# Shaping a nanobody against phosphomevalonate dehydratase

The target is phosphomevalonate dehydratase from unclassified Theionarchaea, possibly a single domain of it.

Target sequence: MKVEGKEVLVGKAEGIAVVTEQPVNFLAAYSRNLALPWKTGRISDNRHELYGEDLRTAILVMPCCSGSTGGGVFLLEAIRKGIAPRGIVTAEVDTLLVSGAVLAEMWLEERRLPPIVECPDILSCVSTGDWIKIERECIEICSSTGD

Starting nanobody, numbered sequentially along the chain: QVQLQESGGGLVAAGGSLRLSCAASGNIDNIVTEGWYRQAPGKERELVASINVLDITTYADSVKGRFTISRDNAKNTVYLAMASLKPEDTAVYYCAAMDVYNFGKDVFDPANWDYWGQGTQVTVSS

The predicted pose of the binder on its target:
């Protein structure tokens, strides 16, 4: 299955989908783990349903961001430290996510950046465990097989 | 949910030093700012120092240059090193923590702090 979205951060990635219908607060998700001397991709927001999930090898599928004005900076820092999701597909994008993406593209260009794509209908198309391939605006979804 | 345990208070002569510790336990993953307040007899509770997850610190003017806040993330402990102590520093010192959902709010307003310790007495004799 293929769907198209709007590029927020240009990139290419593939991985297992981790789907949430709960808005993600990137400040809450990464603030604790960014302060640690070791790297972990585990979501540290203990009020989020993905608490404890390590997303470093996952494509995060979410409805939107939530939280304070610092969320974009925390996502940028997670990308810089290599603990962010492999890619992100969001149903709705906000200015904080866009600002984090722009800063990542400007300041981290020698690194492979995780794609971020806006796709309003994505939550109706994907389940956790599906394989997702992101290439620019194109999102290819392969349902899990062999269950 | 969150418990804050202070230690290190006591009686000290003017010009002396103390180091307060605050160990956080429980469901602490959402804590993003920690700090110290104090309350002297007959006075309102006031901020002494704070430190957030970005290591940005804030100090009350009355303690700048004499007090230092620091954090050990591996031990979930915040410290207040107090030097050149004065009788005016005599107060109950409270550890406090701010949840991520209050991040960015004014640290000088005690209403913005979600968790409080029991307090430890610091008495500075002249």
């Amino acid at each position: 299955m293929k769907v198209e979205g709007k590029e927020v951060l240009v990139g290419k990635a593939e991985g297992i989908a981790v789907v949430t219908e709960q808005p993600v607060n990137f400040l809450a998700a990464y603030s604790r783990n960014l302060a640690l001397p070791w790297k972990t991709g585990r979501i540290s927001d203990n009020r989020h349903e993905l608490y404890g999930e390590d997303l470093r090898t996952a494509i995060l599928v979410m409805p939107c961001c939530s939280g304070s004005t610092g969320g974009g900076v925390f996502l940028l820092e997670a990308i810089r430290k290599g603990i962010a999701p492999r890619g992100i597909v969001t149903a709705e994008v906000d200015t904080l996510l866009v600002s984090g993406a722009v800063l990542a593209e400007m300041w981290l260009e020698e690194r492979r950046l995780p794609p971020i794509v806006e796709c309003p209908d994505i939550l109706s198309c994907v389940s956790t465990g599906d394989w997702i391939k992101i290439e620019r605006e194109c999102i290819e979804i392969c349902s899990s097989t062999g269950d | 949910q969150v418990q804050l345990q202070e230690s290190g208070g006591g009686l000290v002569a003017a010009g002396g030093s103390l180091r307060l510790s605050c160990a956080a336990s429980g469901n602490i993953d959402n804590i993003v700012t920690e700090g110290w307040y104090r309350q002297a007899p007959g006075k309102e509770r006031e901020l002494v120092a704070s430190i957030n997850v970005l290591d940005i610190t804030t100090y009350a003017d009355s303690v700048k240059g004499r007090f230092t806040i620091s954090r050990d993330n591996a031990k979930n402990t915040v410290y207040l090193a107090m030097a050149s102590l004065k009788p005016e520093d005599t107060a109950v010192y409270y550890c406090a923590a701010m949840d991520v959902y209050n991040f960015g709010k004014d640290v000088f307003d005690p209403a913005n702090w979600d968790y409080w310790g029991q307090g430890t007495q610091v008495t500075v004799s002249s």

Every structure here is computed rather than measured, so read each effect on binding as a prediction.

## Candidate 1: D29E and Y101G

The binder's D29, in CDR1, forms a salt bridge with target R32 and both touches and hydrogen-bonds to target Y51. Its Y101, in CDR3, hydrogen-bonds to target D45 and lies against R47. What happens when the acid lengthens and the ring disappears?

Result: The candidate ranks far lower than the start, with no reliable pose. Either mutation could be responsible, since both alter polar contacts.

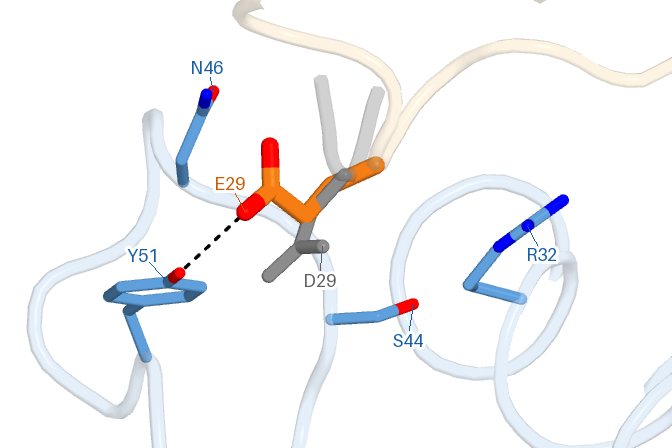
D29E near target R32, S44, N46 and Y51, with the old side chain gray, the new one orange and target residues blue. Dashes in these pictures mark polar contacts in a single prediction; only those that persist from model to model count as bonds in the text.

## Candidate 2: D29Y

Can tyrosine alone replace the binder's D29 beside target R32 and Y51?

Result: It ranks far lower than the start and finds no convincing placement. Tyrosine cannot form the salt bridge and is probably too bulky here.

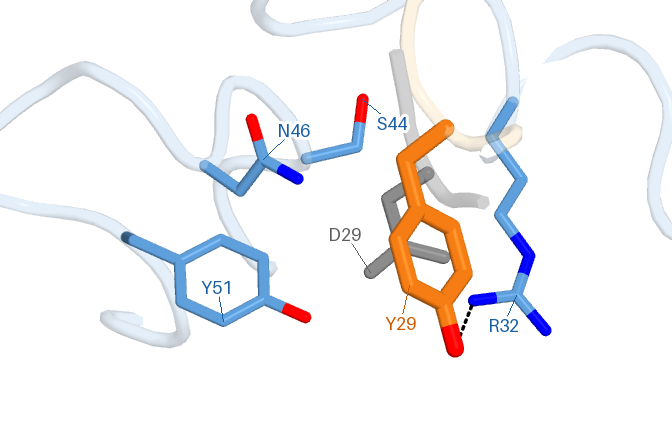
D29Y with target R32, S44, N46 and Y51.

## Candidate 3: V32Y

The binder's V32, in CDR1, only grazes target L27 and S31. How does a large aromatic side chain fare there?

Result: This candidate ranks higher and becomes the best design so far. Y32 reaches target F74, and more contacts appear: binder V53 with target A35, binder A74 with target W38, and binder Y101 with target A28. The ring probably fills space that valine leaves open.

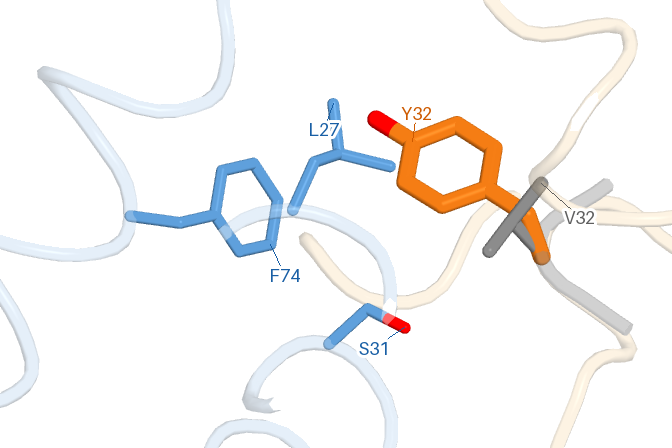
V32Y with target L27, S31 and F74.

## Candidate 4: V53I and L54F

In CDR2, the binder's V53 rests on target S31, A35 and F74, while its L54 touches F74. Does this helical surface suit larger hydrophobic residues?

Result: The pair ranks higher and is carried forward alongside V32Y. I53 keeps target S31 and A35 but leaves F74, while F54 spans target L34, A35 and F74. Broader nonpolar coverage may explain the gain, though neither mutation is tested alone.

Nearby, binder Y32 shifts from target F74 to S31, and binder D29 trades contact with target S44 for packing against R32. The binder's framework N73 loses a hydrogen bond to the target A35 backbone.

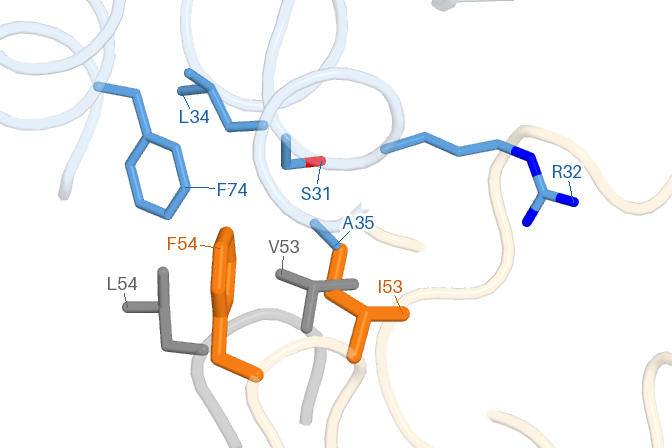
V53I and L54F with target S31, R32, L34, A35 and F74.

## Candidate 5: Y101F

The binder's Y101 now lies against target A28, D45 and R47 and hydrogen-bonds to D45. What changes when only its hydroxyl is removed?

Result: The design ranks far lower than the best so far, and its pose is uncertain. The ring alone is evidently insufficient, which points to the hydroxyl as an important partner for target D45.

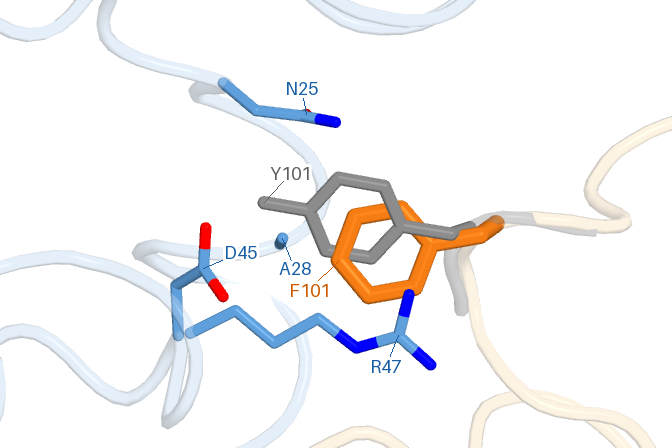
Y101F with target N25, A28, D45 and R47.

## Candidate 6: F54R and Y101R

The binder's F54 covers target L34, A35 and F74, and its Y101 sits by target D45 and R47. How does arginine do in both places?

Result: With no dependable pose, it ranks far lower than the best design so far. One arginine would bring charge to a nonpolar patch, and the other might pair with target D45 but be repelled by R47. Their effects cannot be separated.

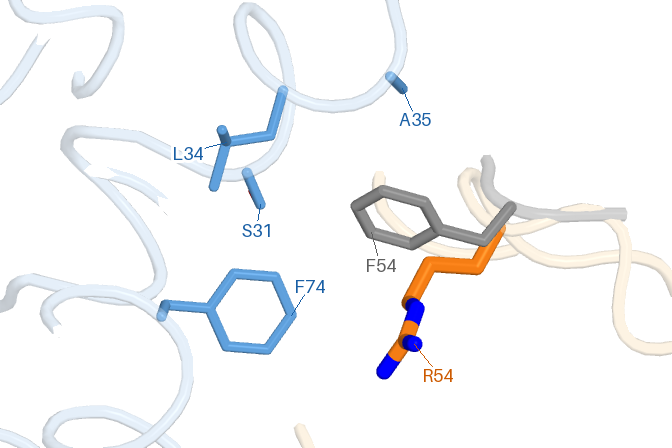
F54R, overlaid on the earlier design's pose, with target S31, L34, A35 and F74.

## Candidate 7: N27S and Y32L

In CDR1, the binder's N27 touches and hydrogen-bonds to target N46, and its Y32 leans on target S31. What do smaller side chains do here?

Result: Together they rank lower than the best design so far. S27 bonds to target N46 through its own backbone but no longer packs against it. L32 still meets target S31, while binder F54 loses target L34. Thinner packing at either site may be the cost.

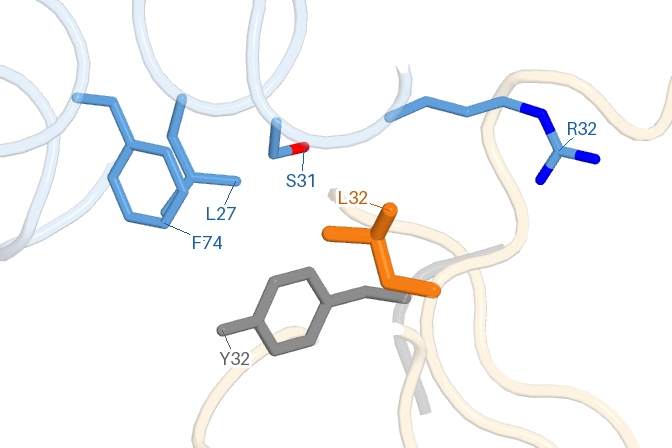
Y32L with target L27, S31, R32 and F74.

## Candidate 8: Y32L and E34M

The binder's Y32 contacts target S31, whereas its E34, also in CDR1, has no lasting target contact. What follows from pairing leucine with methionine?

Result: The best design so far stays, as this one ranks lower. L32 touches target S31 and R32, M34 makes no stable contact, and binder F54 again loses target L34. That loss in both Y32L candidates suggests tyrosine helps position CDR2, although Y32L never appears alone.

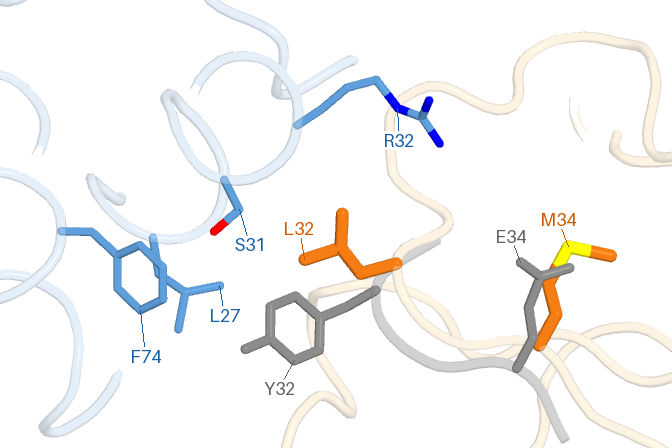
Y32L and E34M with target L27, S31, R32 and F74.

## Candidate 9: N27R and I28W

The binder's N27 engages target N46, and its neighbor I28 only brushes target R32. How does CDR1 respond to larger residues at both positions?

Result: This version ranks lower than the best design so far. R27 hydrogen-bonds with target N46 but does not pack against it. W28 and binder I53 now touch target R32, while binder D29 loses both its packing and its salt bridge there. The new contacts probably fail to repay the lost charge pair.

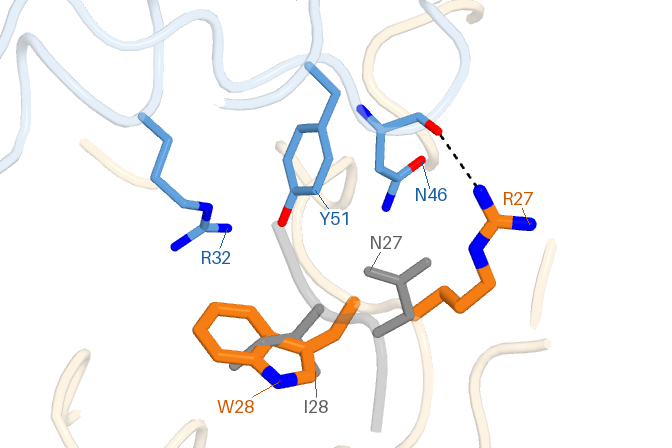
N27R and I28W with target R32, N46 and Y51.

## Candidate 10: D29Q

The binder's D29 lies against target R32 and Y51, with a salt bridge to the first and a hydrogen bond to the second. Can a longer, neutral amide serve?

Result: Glutamine ranks far lower than the best design so far. Q29 touches target N46 and Y51 and bonds to R32 through its own backbone, and binder Y101 picks up target N25. The salt bridge and the Y51 hydrogen bond are gone, however. Together with D29Y, this suggests the site favors a short, negatively charged side chain.

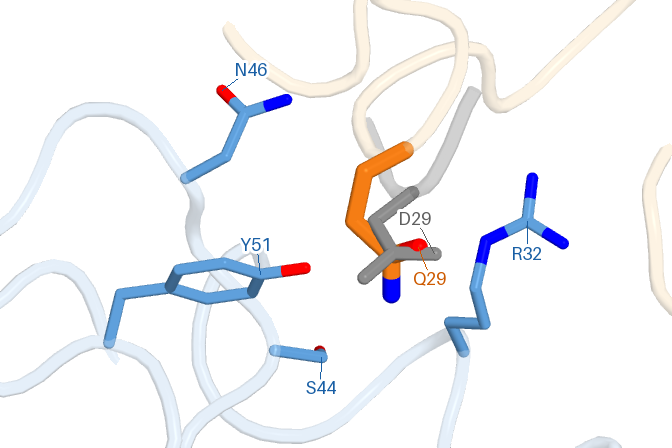
D29Q with target R32, S44, N46 and Y51.

## Candidate 11: Y101P

What does proline do in place of the binder's Y101, which contacts target A28, D45 and R47?

Result: The candidate ranks far lower than the best design so far and lacks a trustworthy pose. Like phenylalanine, proline offers target D45 no hydroxyl, and it may also distort CDR3.

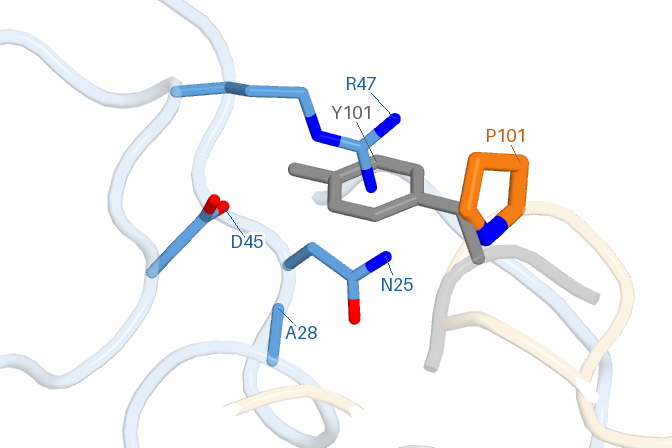
Y101P with target N25, A28, D45 and R47.

## Candidate 12: D99Q and Y101L

In CDR3, the binder's D99 forms a salt bridge with target R47, which binder Y101 also touches while bonding to target D45. How do glutamine and leucine compare?

Result: They rank far lower than the best design so far, leaving the placement unresolved. Both polar links are removed, but since replacing Y101 alone is already costly, the share due to D99Q is unknown.

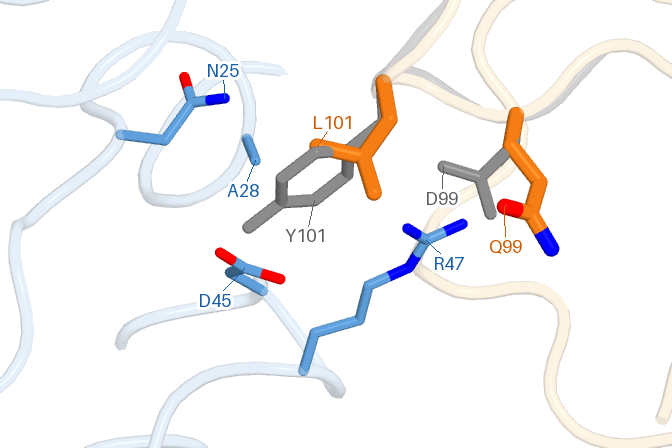
Y101L and D99Q, overlaid on the earlier design's pose, with target N25, A28, D45 and R47.

## Candidate 13: N30G and Y101G

The binder's N30, in CDR1, hydrogen-bonds to target D45 and N46, including the N46 backbone, and packs against N46. Its Y101 also bonds to D45. What is the effect of two glycines?

Result: No credible pose emerges, and the candidate ranks far lower than the best design so far. Removing both side chains likely loosens the hold on this target loop, though the effect of N30G is not isolated.

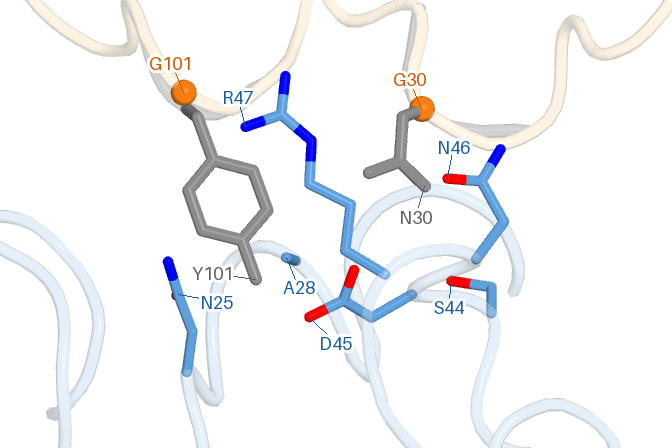
N30G and Y101G, overlaid on the earlier design's pose, with target A28, D45, N46 and R47.

## Candidate 14: N52D and F108Y

Neither the binder's N52, in CDR2, nor its F108, in CDR3, keeps a steady contact with the target. Does adding a charge to one and a hydroxyl to the other matter?

Result: The pair ranks higher, and both mutations join the best design so far. Neither new residue makes a lasting target contact, so the contacts do not explain the gain.

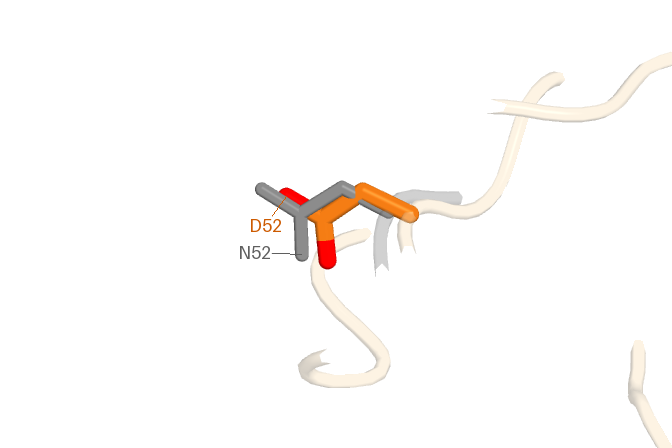
N52D, with no target residue near enough to be drawn.

## Candidate 15: I28V and V100F

The binder's I28 has only a glancing contact with target R32, while its V100, in CDR3, sits against target L27 and A28. What comes of shrinking the first and enlarging the second?

Result: The combination ranks far lower than the best design so far and has no well-defined pose. Phenylalanine may crowd the target helix, but I28V could contribute too.

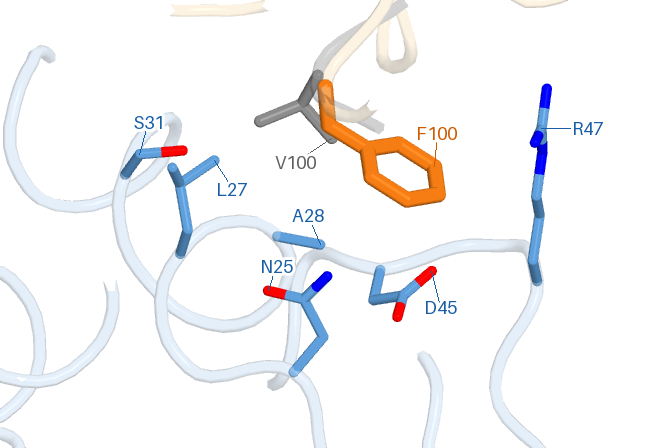
V100F with target L27, A28, S31, D45 and R47.

## The final design

The overall best is candidate 14, carrying V32Y, N52D, V53I, L54F and F108Y. It ranks far higher than the start, and its interface is predicted with moderate confidence.

Final sequence: QVQLQESGGGLVAAGGSLRLSCAASGNIDNIYTEGWYRQAPGKERELVASIDIFDITTYADSVKGRFTISRDNAKNTVYLAMASLKPEDTAVYYCAAMDVYNFGKDVYDPANWDYWGQGTQVTVSS

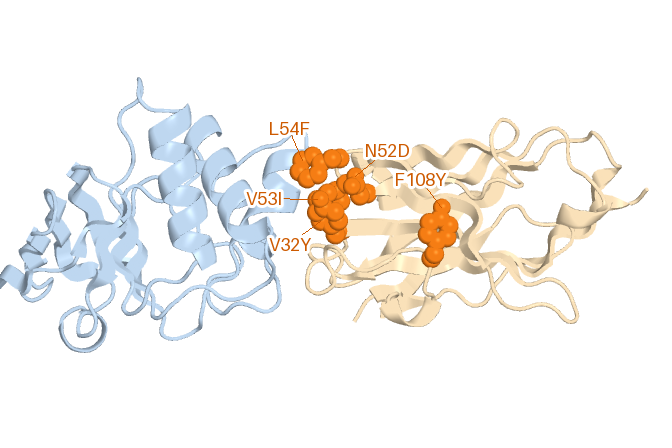
The whole final complex, with the target pale blue, the binder pale orange and side chains that differ from the start as orange spheres.

## What this target wants from a binder

The predictions favor precise polar contacts. The clearest cases are aspartate at binder position 29, facing target R32 and Y51, and tyrosine at 101, bonding to target D45. Binder N27 and N30 hold the target's D45–N46 loop, and binder D99 pairs with target R47, though none of these three is tested alone.

Along the target's helices, the predictions favor hydrophobic and aromatic coverage. Tyrosine at binder position 32 meets target S31, while isoleucine at 53 and phenylalanine at 54 together cover target S31, L34, A35 and F74. Binder V100 lies on target L27 and A28, with binder F103 also on L27.

Above all, the predictions argue against replacing binder D29 or Y101. With less certainty, because the evidence comes from paired mutations, they also discourage leucine at binder position 32, charge at 54, and extra bulk at 27, 28 or 100.